The target is a PilZ domain-containing protein from Pseudovibrio: MSESDSATETSERRRVRRRRTLKEGRIVFASQSMVFDCVIRDLSDFGARLKMETTIDIPDEFTLYLVHLRQRVQTEVRWRTADTLGVEFVGEKETVSSLMKI

The starting binder is a nanobody: QWQLVESGGGLVQAGGSLRLSCTASGFTFSNYALGWYRQTAGNEREWVAFISYRGRTRYADSVKGRFTISRDNAKNTVYLQMNSLKPEDTAVYYCATVDLFYPDATEFYYYWGQGTPVTVSS

Co-folded model of the target and the binder:
């Protein structure tokens, strides 16, 4: 059978399964005047999958707050469905002191 | 099939420079972000640098100011320019990408190359 731990096969010689998360996220844009809640469904070093009621009002760039980590990061949308965004993190993750006030 | 192949590693004196390359095939390279990771024996892989599909970059604090990631979409290649190398930069360097087009999936997959070893001697 395949060499599951040795290297990438089809560039998959090494796969790392990601655990789904159900952690709180906040989408912030327009100089912090617009805030939308979301659920962080998956999280990686590269980005995340975000679930929400609708993606219609969410722009292609925004700040994402990772509430459970007390961090925020600049974020670009790669794809969207009616209720889900796939996003890339495009700036440094920054620690924040007051995520819970919102 | 998705493949990533690293090259450019080797032995270098502290203070020196190396340029690593990672050539990709089997997917539309320009649609994907890429990153560099490194690993020393007995430790987990450590994230080093990231470049988005649009070319925006991020760096780990330990390499900021010394390493530069870049991409050439025409050559399906991502680079890591490593300057002012230190012995603590000694590691096997891997390039990686993540497939984020799974809106209904229960898991992600990282795709990795085989690694290219870098040794920085004092």
């Amino acid at each position: 059978m395949s060499e599951s731990d040795s290297a990438t096969e089809t560039s998959e010689r090494r796969r790392v399964r990601r655990r789904r998360t159900l952690k709180e996220g906040r989408i912030v844009f327009a100089s912090q005047s617009m805030v939308f809640d979301c659920v962080i469904r998956d999280l990686s070093d590269f980005g995340a999958r975000l679930k929400m009621e609708t993606t219609i009002d969410i722009p292609d760039e925004f700040t994402l707050y990772l509430v459970h980590l007390r961090q925020r990061v600049q974020t670009e949308v790669r794809w969207r469905t009616a209720d889900t965004l796939g996003v890339e993190f495009v700036g440094e993750k920054e620690t924040v002191s007051s995520l819970m006030k919102i | 099939q998705w493949q990533l192949v690293e090259s450019g590693g080797g032995l270098v004196q502290a203070g020196g420079s190396l340029r690593l390359s990672c050539t990709a095939s089997g997917f539309t390279f320009s649609n994907y972000a890429l990153g560099w990771y490194r690993q020393t024996a007995g430790n987990e892989r450590e994230w080093v640098a990231f470049i988005s599909y649009r070319g925006r970059t991020r760096y780990a604090d330990s390499v900021k100011g010394r390493f530069t990631i870049s991409r050439d979409n025409a050559k399906n290649t991502v680079y890591l320019q490593m300057n002012s190398l230190k012995p603590e930069d000694t590691a096997v360097y891997y390039c990686a990408t993540v497939d984020l087009f799974y809106p209904d999936a229960t898991e992600f997959y990282y795709y990795w190359g085989q690694g290219t070893p870098v040794t920085v001697s004092s």

The site combines an arginine-rich stretch of the target (Arg13 to Arg20), a turn carrying Asp45 and Phe46, and strands bearing Arg49, Arg78, Trp79 and Glu88. All structures and outcomes here come from computed predictions, not from measurements. Each variant mutates the current lead, initially the starting nanobody, and is compared with it.

## Variant 1: Y110R

Tyr110 in CDR3 rests against target Arg18 and Phe46. Scoring Y110R suggests poorer binding. The variant cannot be placed reliably, but trading a ring for a positive charge beside Arg18 is plausibly unfavorable.

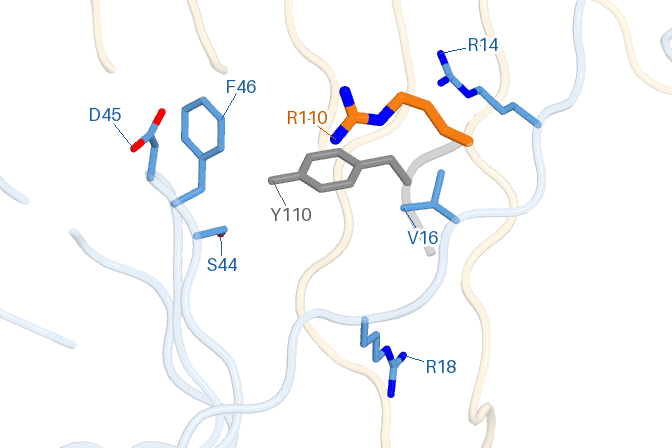
Y110R near target Arg18 and Phe46, with the old side chain gray, the new one orange and target residues blue. These views use one predicted model apiece and draw its polar contacts as dashes; the text goes by what most predictions agree on, which may be fewer bonds.

## Variant 2: V98N

Val98 in CDR3 touches target Phe46. With V98N, the binder ends up binding better in the prediction, and this becomes the current lead. Asn98 keeps that contact and hydrogen-bonds to target Ser44, so a small polar group probably suits this spot.

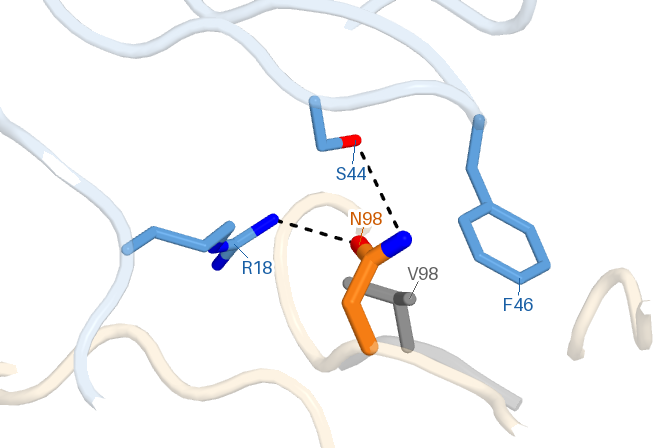
V98N beside target Ser44 and Phe46.

## Variant 3: A33P+E107P

Ala33 in CDR1 contacts target Phe46, while Glu107 in CDR3 grazes target Arg15. If you make A33P+E107P, predicted binding goes up, and both mutations are kept. Pro33 adds contact with target Glu88, and Pro107 lies against target Arg17. Prolines may also stiffen the loops, but neither can be credited alone.

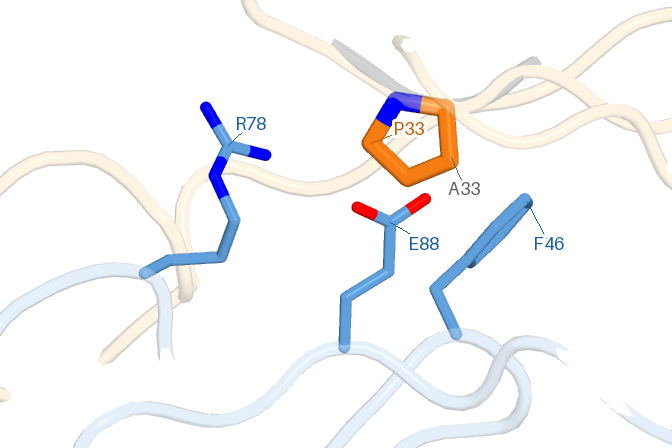
A33P with target Phe46, Arg78 and Glu88.

## Variant 4: L34Y

Leu34 in CDR1 hardly reaches target Phe46. L34Y is expected to leave the binder binding about as tightly, and is not kept. Tyr34 is equally peripheral, which probably explains the lack of effect.

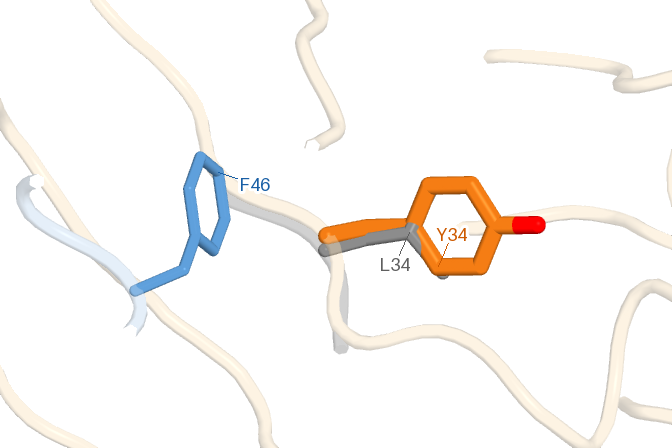
L34Y near target Phe46.

## Variant 5: F50L+Y102D

Phe50 in CDR2 sits against target Asp45 and Phe46, and Tyr102 in CDR3 brushes target Trp79. F50L+Y102D leaves the modelled hold tighter, and both mutations carry forward. Leu50 preserves the ring's contacts, while Asp102 and binder Leu100 gain backbone hydrogen bonds with target Arg49. A smaller residue at the turn or an acid near the arginine could each help.

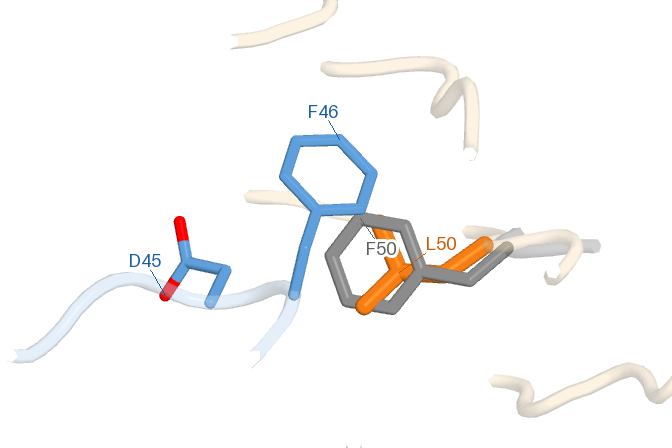
F50L beside target Asp45 and Phe46.

## Variant 6: Y53H

Tyr53 in CDR2 leans on target Arg78 and makes a backbone hydrogen bond with target Glu88. Scoring Y53H predicts better binding, making this the current lead. His53 retains both interactions and adds packing and another hydrogen bond with Glu88, suggesting that the compact polar ring fits this acid better.

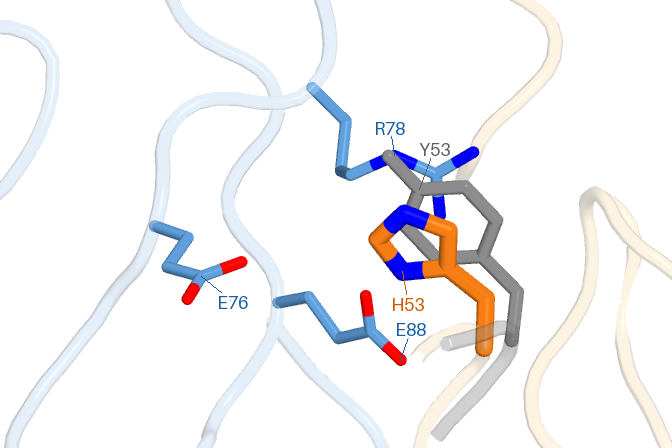
Y53H with target Arg78 and Glu88.

## Variant 7: T106E

Thr106 in CDR3 skims target Arg20, Arg41 and Arg49. As for T106E, the binder is predicted to bind about as well as before, so the current lead stands. Glu106 forms salt bridges with Arg20 and Arg41, but binder Tyr110 loses contact with target Phe46, perhaps offsetting them.

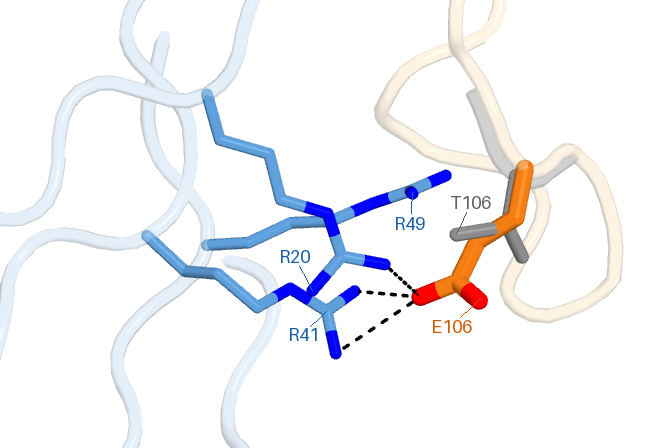
T106E among target Arg20, Arg41 and Arg49.

## Variant 8: L34F

Binder Leu34 has only marginal contact with target Phe46. If you make L34F, computed binding stays roughly put, and leucine remains. Like tyrosine, phenylalanine scarcely reaches the target, so a ring here seems to add little.

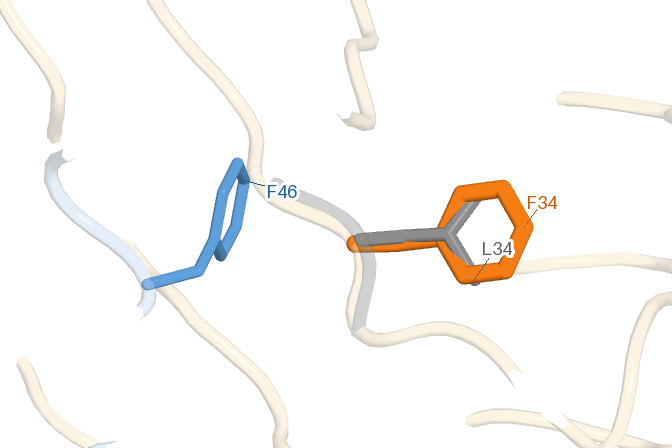
L34F near target Phe46.

## Variant 9: N98W

Binder Asn98 hydrogen-bonds to target Ser44 and touches Phe46. N98W is expected to leave the binder binding less tightly, and is dropped. Trp98 touches more of the turn but gives up the hydrogen bond, while binder Leu100 and Phe101 lose contact with target Gly47. The bulky ring probably displaces its neighbors.

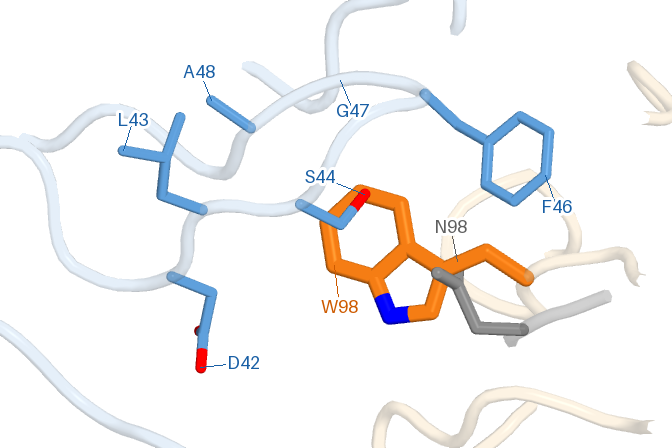
N98W with target Asp42, Ser44, Phe46 and Gly47.

## Variant 10: F101L+T106E

Phe101 in CDR3 contacts target Phe46, Gly47, Arg78 and Glu88, while binder Thr106 skims target Arg20, Arg41 and Arg49. F101L+T106E leaves the predicted hold about as it was, and neither is kept. Leu101 shifts toward target Trp79 and Val87. Glu106 pairs with Arg41 and Arg49 but approaches target Asp42, a like charge. Several Phe46 contacts disappear, so gains and losses may cancel.

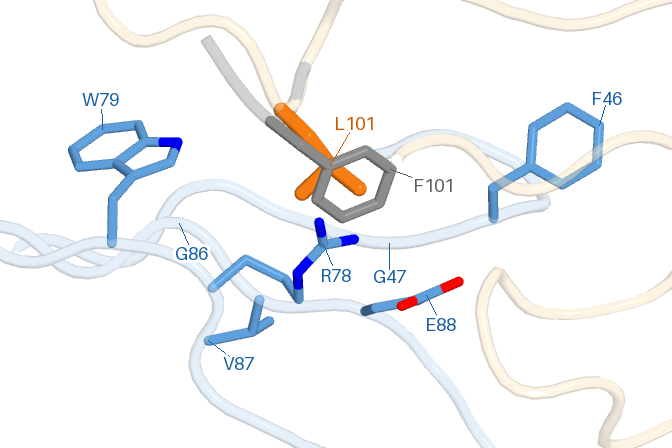
F101L with target Phe46, Arg78, Val87 and Glu88.

## Variant 11: R58N+A105P

Arg58 in CDR2 hydrogen-bonds to the backbone of target Asp45 and lies along Gly91 and Glu92. Ala105 in CDR3 makes a backbone hydrogen bond with target Arg49. Scoring R58N+A105P predicts poorer binding, and the pair is discarded. Pro105 keeps its bond, whereas Asn58 retains only the Glu92 contact. Its shorter reach may be responsible, though the proline could contribute.

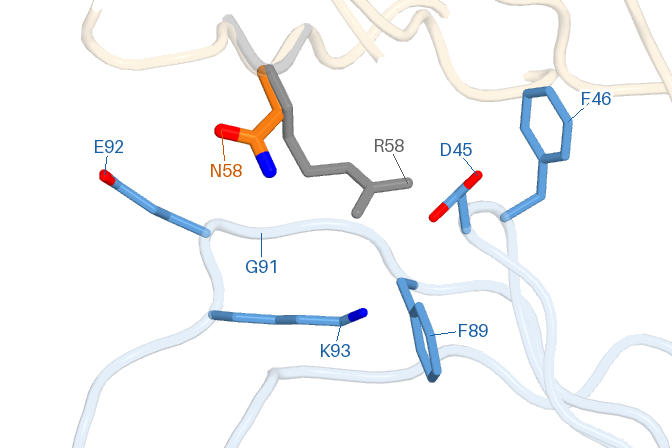
R58N near target Asp45, Gly91 and Glu92.

## Variant 12: G35L+R54H

Gly35 in CDR1 and Arg54 in CDR2 lie at the fringes of target Phe46 and Glu76, respectively. With G35L+R54H, the binder ends up binding far worse in the prediction, so the current lead stays. His54 remains peripheral. Leu35 presses on target Asp45 and Phe46, while binder Tyr37 and Trp47 lose their packing against Asp45. Crowding is a plausible cause, although neither mutation is tested alone.

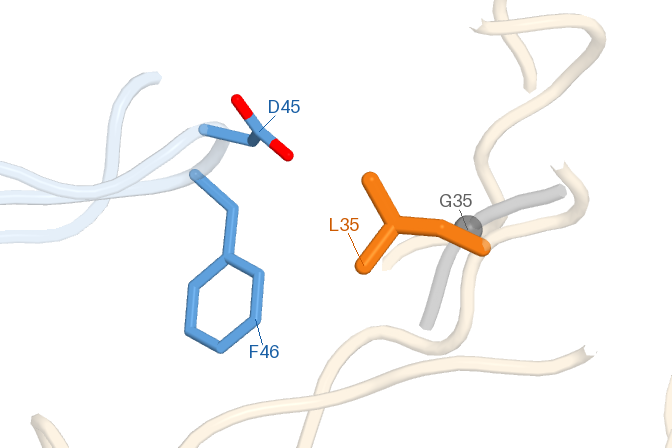
G35L beside target Asp45 and Phe46.

## Variant 13: N31D

Asn31 in CDR1 makes a backbone hydrogen bond with target Arg78. If you make N31D, predicted binding holds about steady, and the mutation is not adopted. Asp31 makes the same bond without forming a salt bridge, so its charge apparently goes unused.

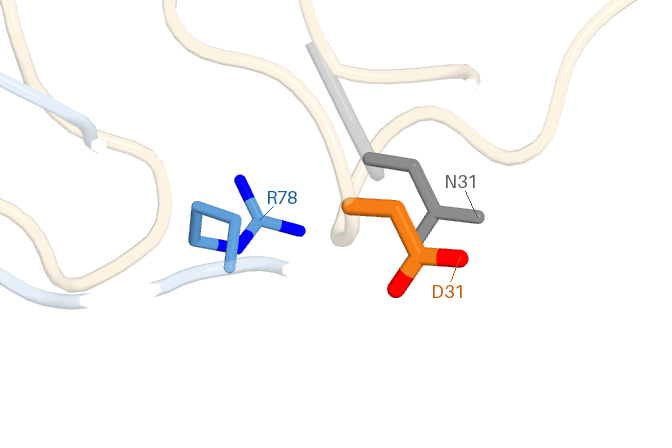
N31D beside target Arg78.

## Variant 14: S52D+L100D

Ser52 in CDR2 grazes target Glu88 and Phe89. Leu100 in CDR3 nestles against target Gly47, Ala48 and Arg49, with backbone hydrogen bonds to Arg49 and Trp79. S52D+L100D is expected to leave the binder binding far less tightly, and is dropped. No dependable pose emerges, so repulsion from Glu88 and loss of leucine packing are only possible explanations.

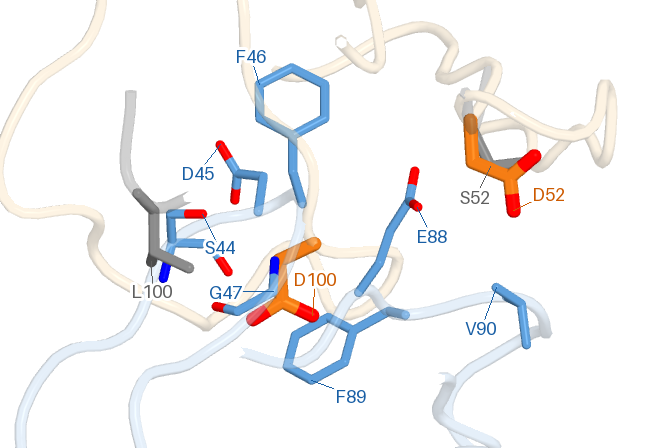
S52D+L100D laid onto the earlier design's pose, near target Gly47, Glu88 and Phe89.

## Variant 15: R56F

Arg56 in CDR2 hydrogen-bonds to the backbone of target Val90. R56F leaves the modelled hold much as it was, and arginine stays. Phe56 replaces the bond with packing against target Val90 and Gly91, apparently an even trade.

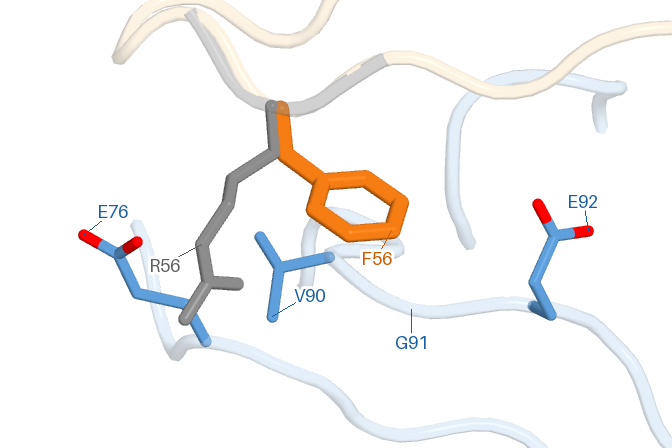
R56F with target Val90 and Gly91.

## Variant 16: L100W

Binder Leu100 lies along target Gly47 to Arg49. Scoring L100W predicts poorer binding, so leucine is retained. Trp100 packs against target Val87 and Glu88 instead, and both it and binder Asp102 lose their backbone bonds with Arg49. The large ring probably cannot fit where leucine sits.

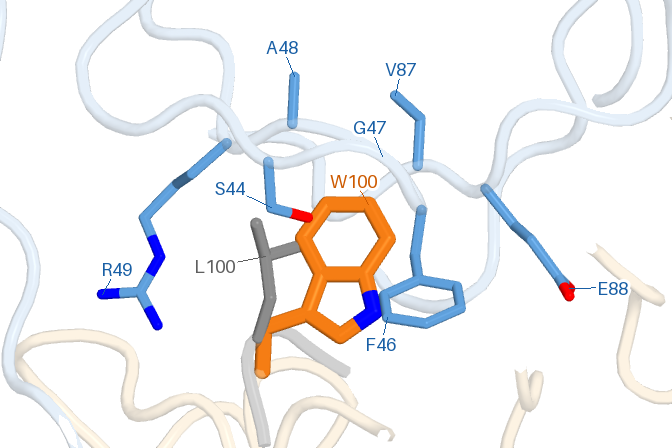
L100W with target Gly47, Arg49, Val87 and Glu88.

## The final design and what the target wants

The best design carries A33P+F50L+Y53H+V98N+Y102D+E107P and is predicted to bind far better than the start: QWQLVESGGGLVQAGGSLRLSCTASGFTFSNYPLGWYRQTAGNEREWVALISHRGRTRYADSVKGRFTISRDNAKNTVYLQMNSLKPEDTAVYYCATNDLFDPDATPFYYYWGQGTPVTVSS

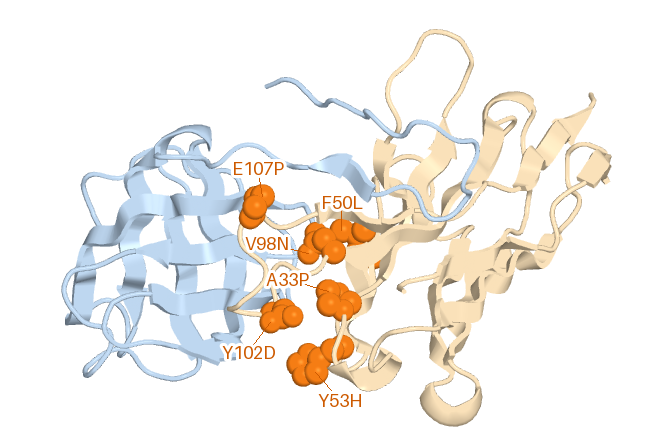
The final complex, with the target pale blue, the binder pale orange and side chains that differ from the start as orange spheres.

The predictions favor a binder that surrounds the target's Asp45 and Phe46 without crowding them. Binder Pro33, Tyr37, Trp47, Leu50, Phe101 and Tyr110 supply the packing, and CDR3 adds backbone hydrogen bonds with target Arg49 and Trp79.

Single mutations give the clearest preferences: a small hydrogen-bonding residue at binder position 98 for target Ser44, histidine at 53 for target Glu88, leucine over tryptophan at 100, and tyrosine over arginine at 110. Pro33 with Pro107, and Leu50 with Asp102, are favored as pairs.

The predictions disfavor tryptophan's bulk at binder positions 98 and 100. Less certainly, because the mutations come in pairs, they argue against enlarging Gly35, shortening Arg58, or placing acids at 52 and 100. Rings at 34 or 56 and acids at 31 or 106 bring no clear predicted gain, even where new salt bridges form.